Reading side-chain swaps in a nanobody against a DUF3630 protein

The surface this nanobody covers is a stretch of beta sheet and its bordering loops, where hydrophobic side chains lie among polar and acidic ones. It belongs to a DUF3630 domain-containing protein from Alteromonas. Every structure and binding outcome here is computed, not measured.

Target sequence: MPPHAANLTHAIQLTEHGVTLALPLPQTPLKTQQWVAQFGARFALNLGEPDWGADRYQIALSNEVVSCLLCIEWLCEAIWLEPLGASQSPQQLHRYLIDRLKTENA

Starting nanobody: EVQLVESGGGLVQPGRSLTLSCAASGFTVDTSSMPWYRQAPGKQRELVAAIMRDRLYYADSVKGRFTISRDNAKNSIYLQMNSLRPEDTALYYCQAGRDHDRLEFYWGQGTQVTVSS

Numbering runs sequentially along each chain, with no antibody scheme. Of the binder's three recognition loops, CDR1 initially meets target E82 and L84 to A86, CDR2 reaches across the sheet to target E49 and D51, and CDR3 lies against target E64 to S67. Every swap is in the binder, and each mutant is built from, and compared with, the best design so far.

1. In CDR3, G97 grazes target S87, while F105 rests against target E64, V65, V66, S67 and Q88. Does the G97→F + F105→W mutant lose affinity? Prediction: Yes, much affinity is lost. No reliable complex emerges, and both swaps are dropped. The added bulk may crowd the target's loops, though neither swap can be singled out.

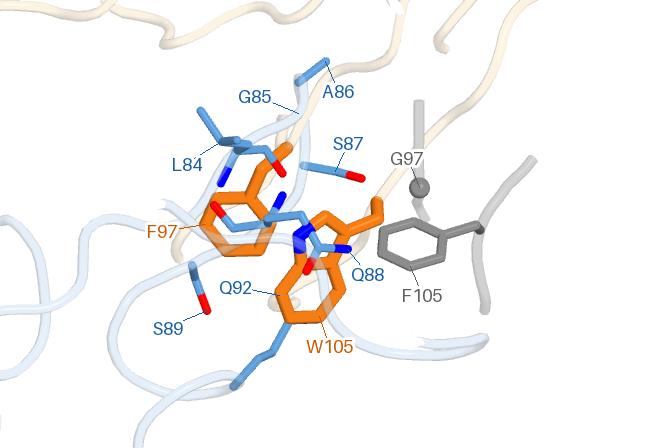
G97→F + F105→W is laid onto the earlier pose near target L84 to S89, with old side chains gray, new ones orange and target residues blue. The close-ups each come from a single predicted structure, whose polar contacts are dashed; some don't hold up in repeat predictions, and the text doesn't count them.

2. L103, also in CDR3, only brushes target V65. What is the impact of L103→P on binding strength? Prediction: It increases greatly, and the swap is kept. The proline has no steady partner in this mutant. Elsewhere, binder R55 trades a salt bridge with target E73 for one with E82, and binder S33 stops packing against target L84. Proline restricts the backbone, so it may hold CDR3 in a favorable shape.

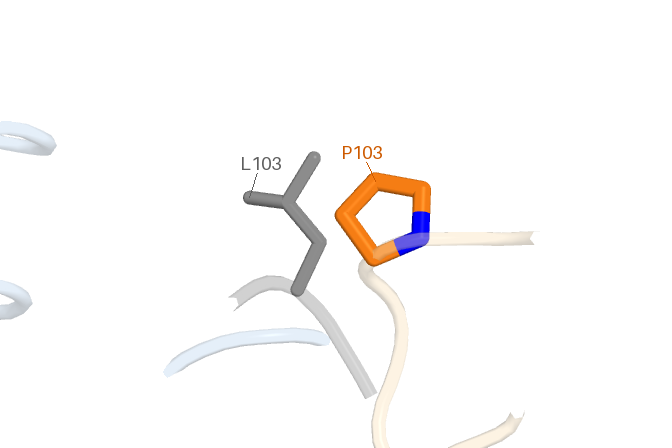
L103→P is shown with no target residue close enough to draw.

3. In CDR2, M52 lies against target L69 and E82. Binder R55 sits beside the target's like-charged R56, hydrogen-bonds to Q58 and forms a salt bridge with E82. Will the target be bound less tightly after M52→K + R55→L? Prediction: Yes, far less tightly. The binder cannot be placed with confidence, and the pair is discarded. Lysine may put charge against a hydrophobic spot, while leucine cannot make arginine's polar bonds; either could be responsible.

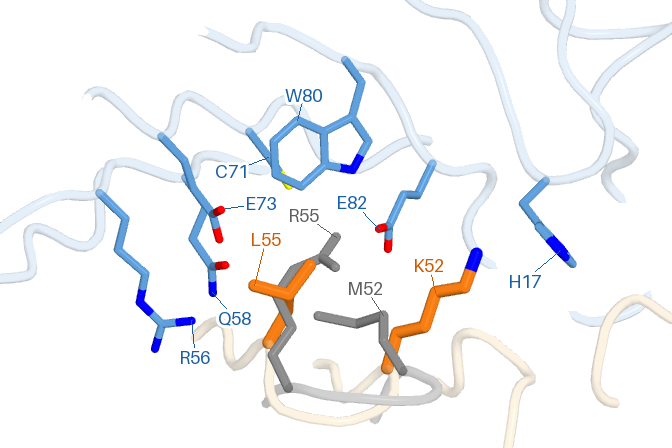
M52→K + R55→L appears with target R56, Q58, W80 and E82.

4. A96, at the base of CDR3, has no consistent contact with the target. Is binding worse or better with A96→H? Prediction: Much worse, so alanine stays. There is no dependable bound structure to inspect, but a histidine ring may be too large here, disturbing the loop or crowding the target.

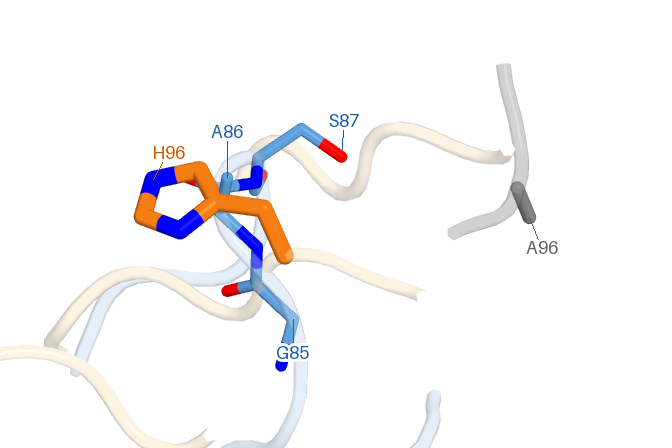
A96→H is overlaid on the earlier pose beside target G85, A86 and S87.

5. Y57 in CDR2 hydrogen-bonds to the backbone of target E49 and lies against D51, Q58 and L69. Is the Y57→R mutant worth pursuing for binding? Prediction: No, it binds far worse. It finds no convincing placement. Although nearby acidic residues might seem to invite arginine, this site probably depends on tyrosine's flat ring and the position of its hydroxyl.

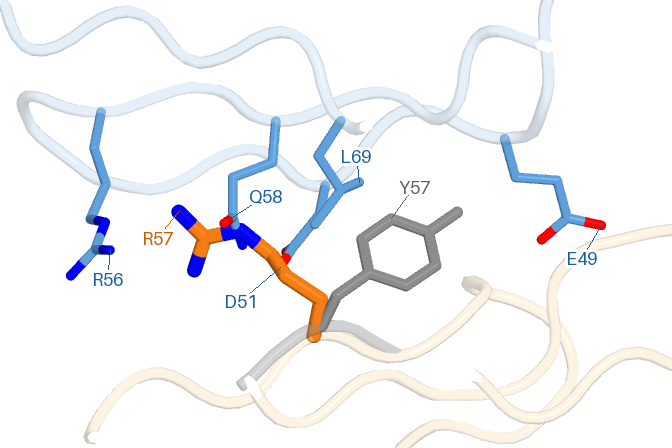
Y57→R is set onto the earlier pose among target E49, D51, Q58 and L69.

6. Binder F105 spreads its ring over target E64 to S67 and Q88. What is F105→V likely to do to binding? Prediction: Likely diminish it sharply. The docking becomes uncertain, and phenylalanine is retained. Valine is hydrophobic too, but is probably too short to span the same surface.

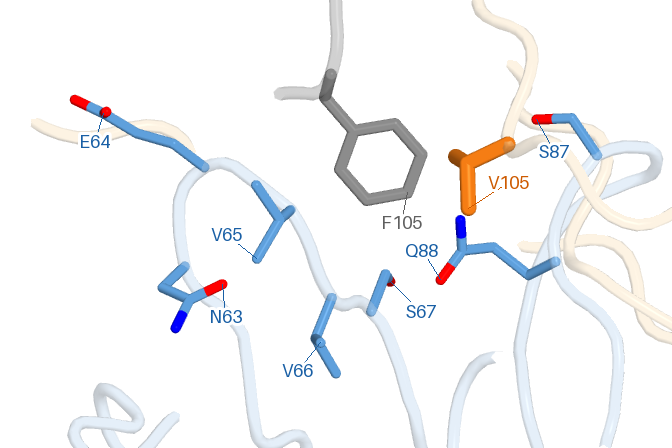
F105→V is superimposed on the earlier pose near target N63 to S67 and Q88.

7. The patch under binder F105 includes the acidic target E64 as well as V65 and V66. Does the F105→K mutant lose affinity? Prediction: Yes, affinity is lost, and the swap is dropped. Lysine makes no lasting target contact, even with E64, although binder P35 gains packing against target L84. A flexible, charged chain seems a poor substitute for the ring's broad face.

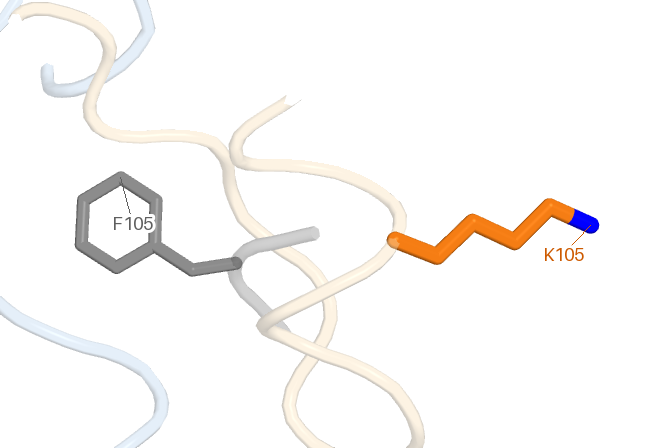
F105→K is shown with the old binder laid onto the new pose and no target residue near enough to draw.

8. Binder F105 still covers the target's stretch from E64 to S67. How does F105→I affect binding strength? Prediction: It decreases greatly. No trustworthy arrangement results, so phenylalanine stays. Isoleucine is larger than valine but also branches next to the backbone, suggesting that shape matters here beyond hydrophobicity.

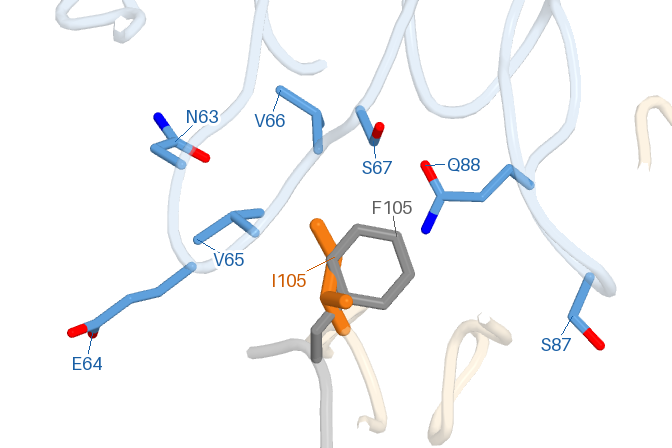
F105→I appears alongside target N63 to S67, S87 and Q88.

9. In CDR2, A50 lightly touches target L84, while Y57 engages target E49, D51, Q58 and L69. Will the target be bound less tightly after A50→I + Y57→M? Prediction: Yes, much less tightly. The complex is poorly defined, and neither swap is kept. Methionine lacks tyrosine's ring and hydroxyl, and isoleucine may overfill alanine's space, but their effects cannot be separated.

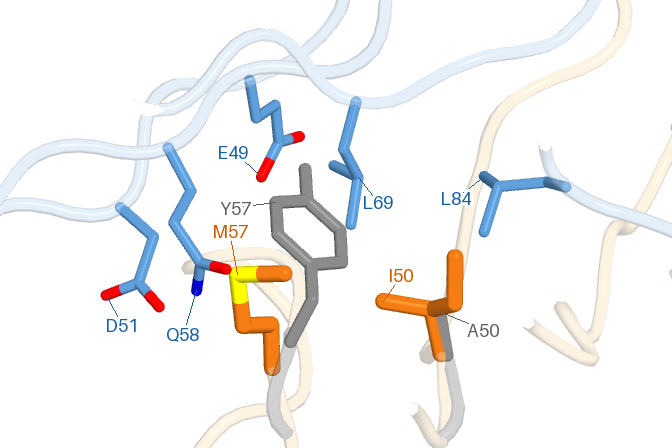
A50→I + Y57→M is laid onto the earlier pose near target E49, D51, Q58, L69 and L84.

10. E104 in CDR3 has no regular partner on the target. Is binding worse or better with E104→R? Prediction: Better, and the swap is carried forward. Arginine forms a salt bridge with target E64, while binder A96 and R98 gain hydrogen bonds to target S87. Reversing the charge beside an acidic residue plausibly replaces repulsion with attraction and helps the loop settle.

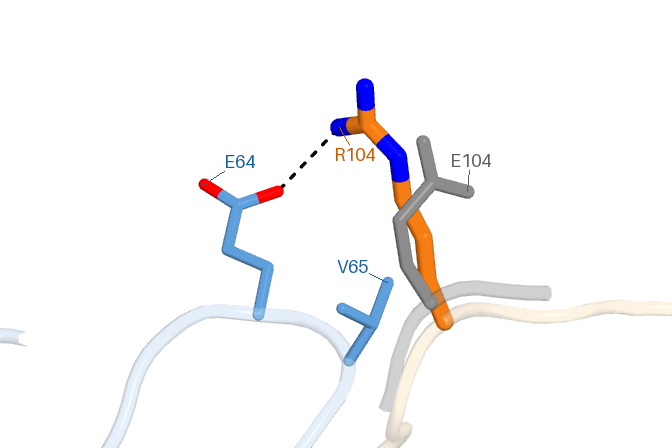
E104→R is shown beside target E64 and V65.

11. In CDR2, L56 hydrogen-bonds through its backbone to target Q58, and binder Y58 just reaches target D51. Is the L56→W + Y58→T mutant worth pursuing for binding? Prediction: No, it binds much worse. No clear binding mode remains. The old side chains' scant contacts do not explain this; either swap might distort the segment carrying binder Y57.

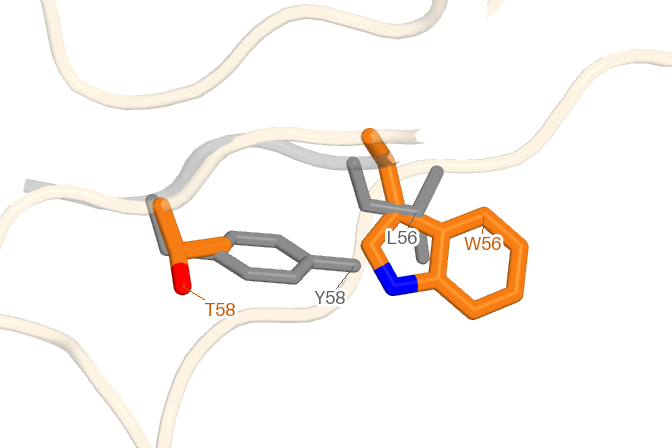
L56→W + Y58→T is pictured with no target residue in drawing range.

12. S32 in CDR1 makes no persistent target contact, and binder L56 still has its backbone bond to target Q58. What is S32→H + L56→T likely to do to binding? Prediction: Likely enhance it. Both swaps join the best design so far. Histidine leans against target A86, and threonine preserves the backbone bond. The added packing may help, as may threonine's preference for an extended backbone, but neither is tested alone.

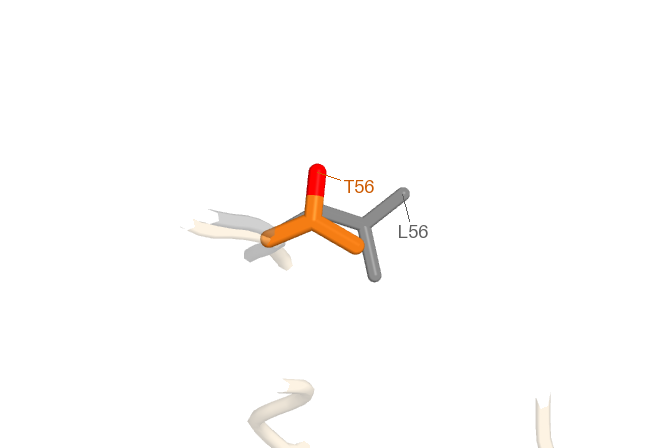
The L56→T swap is shown with no target residue close enough to include.

13. Binder R104 now rests against target E64. Binder F105 covers target E64 to S67 and shares a backbone hydrogen bond with E64. Does the R104→Y + F105→N mutant lose affinity? Prediction: Yes, the loss is large. Its position on the target is unresolved, and both swaps are rejected. Removing the positive charge, the phenylalanine packing or both could loosen CDR3.

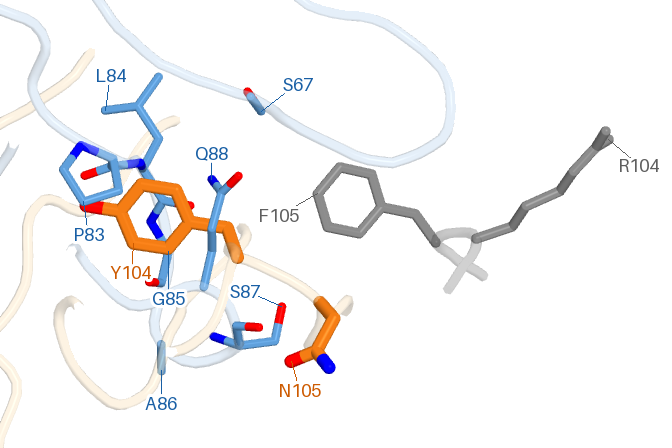
R104→Y + F105→N is overlaid on the earlier pose with target S67 and P83 to Q88.

14. P35 in CDR1 nestles against target L84 and G85, while binder Y57 contacts target E49, D51, Q58 and L69. What is the impact of P35→G + Y57→R on binding strength? Prediction: It falls steeply. No credible complex is found, and the pair is dropped. The arginine swap could account for this, given mutant 5, so glycine's own effect is unknown.

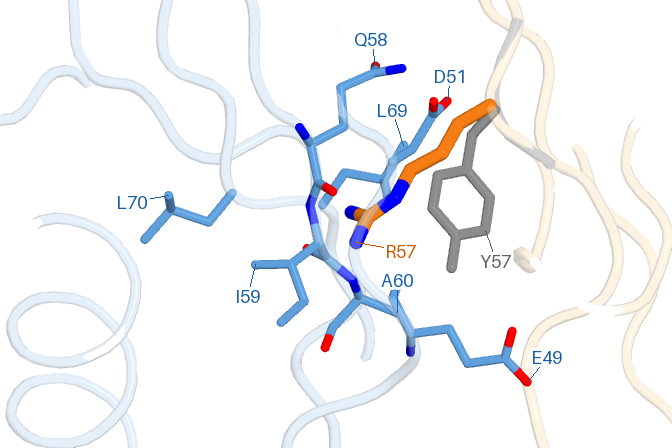
The Y57→R swap is placed on the earlier pose near target E49, D51, Q58, A60 and L69.

15. Binder Y57 keeps its hydrogen bond to target E49 and its packing against D51, Q58 and L69. Will the target be bound less tightly after Y57→R alone? Prediction: Yes, far less tightly. Placement is again unreliable, and tyrosine stays. The swaps adopted since mutant 5 apparently cannot compensate for losing it.

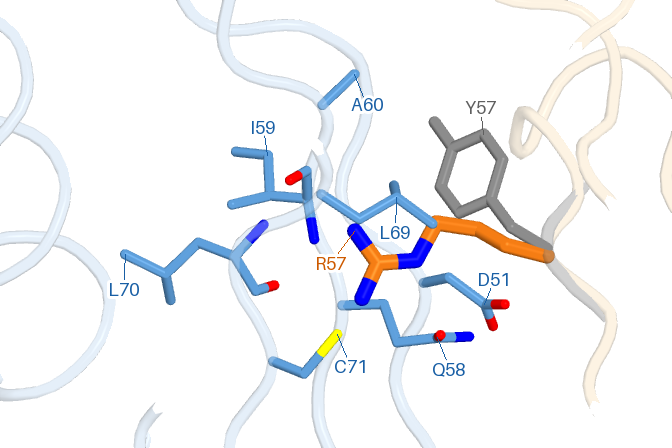
Y57→R is superimposed on the earlier pose beside target D51, Q58, A60, L69 and C71.

16. R55 in CDR2 forms a salt bridge with target E82, hydrogen-bonds to Q58 and lies against W80, close to the positive R56. Is binding worse or better with R55→I? Prediction: Far worse, so arginine remains. The mutant yields no well-defined complex. Arginine's reach and polar bonds probably outweigh any repulsion from target R56.

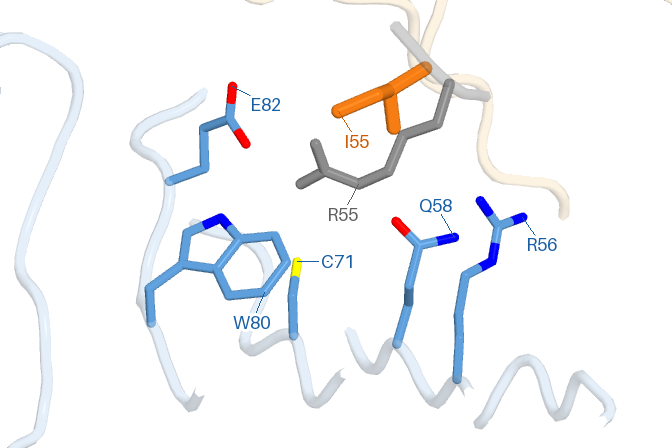
R55→I is laid onto the earlier pose among target R56, Q58, W80 and E82.

The best design overall is mutant 12, which carries S32→H + L56→T + L103→P + E104→R. Its interface is modelled with confidence, and it is predicted to bind far better than the start.

Final nanobody: EVQLVESGGGLVQPGRSLTLSCAASGFTVDTHSMPWYRQAPGKQRELVAAIMRDRTYYADSVKGRFTISRDNAKNSIYLQMNSLRPEDTALYYCQAGRDHDRPRFYWGQGTQVTVSS

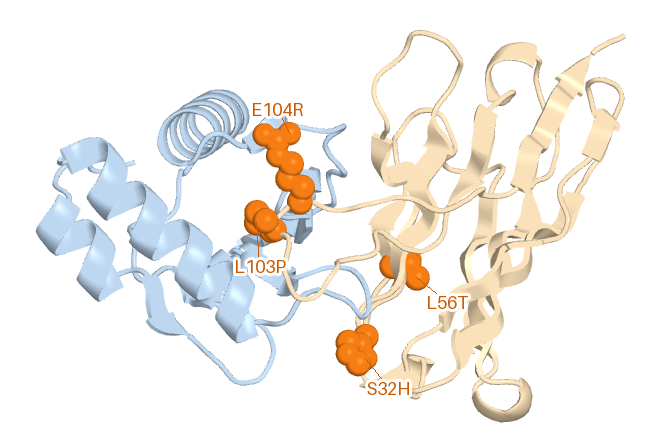
The final complex shows the target in pale blue and the binder in pale orange, with side chains that differ from the start as orange spheres.

What does this target want from a binder? The predictions favor phenylalanine at binder position 105 over target E64 to S67, tyrosine at 57 between target E49 and L69, and arginine at 55 reaching target Q58 and E82. Around these, binder P35, L47 and M52 cover the target's hydrophobic L69 and L84, though none is varied alone.

In CDR3, the predictions also favor a small residue at 96, arginine at 104 beside target E64, and proline at 103, which touches target V65 in the final model. Histidine at 32 and threonine at 56 are favored as a pair. The changes to avoid are aliphatic or charged replacements for F105, arginine at 57, a hydrophobic replacement for R55, and added bulk at the base of CDR3. Positive charge near this target's acidic residues is predicted to help at 104, where no steady contact is sacrificed, but to hurt where it displaces a well-packed aromatic ring.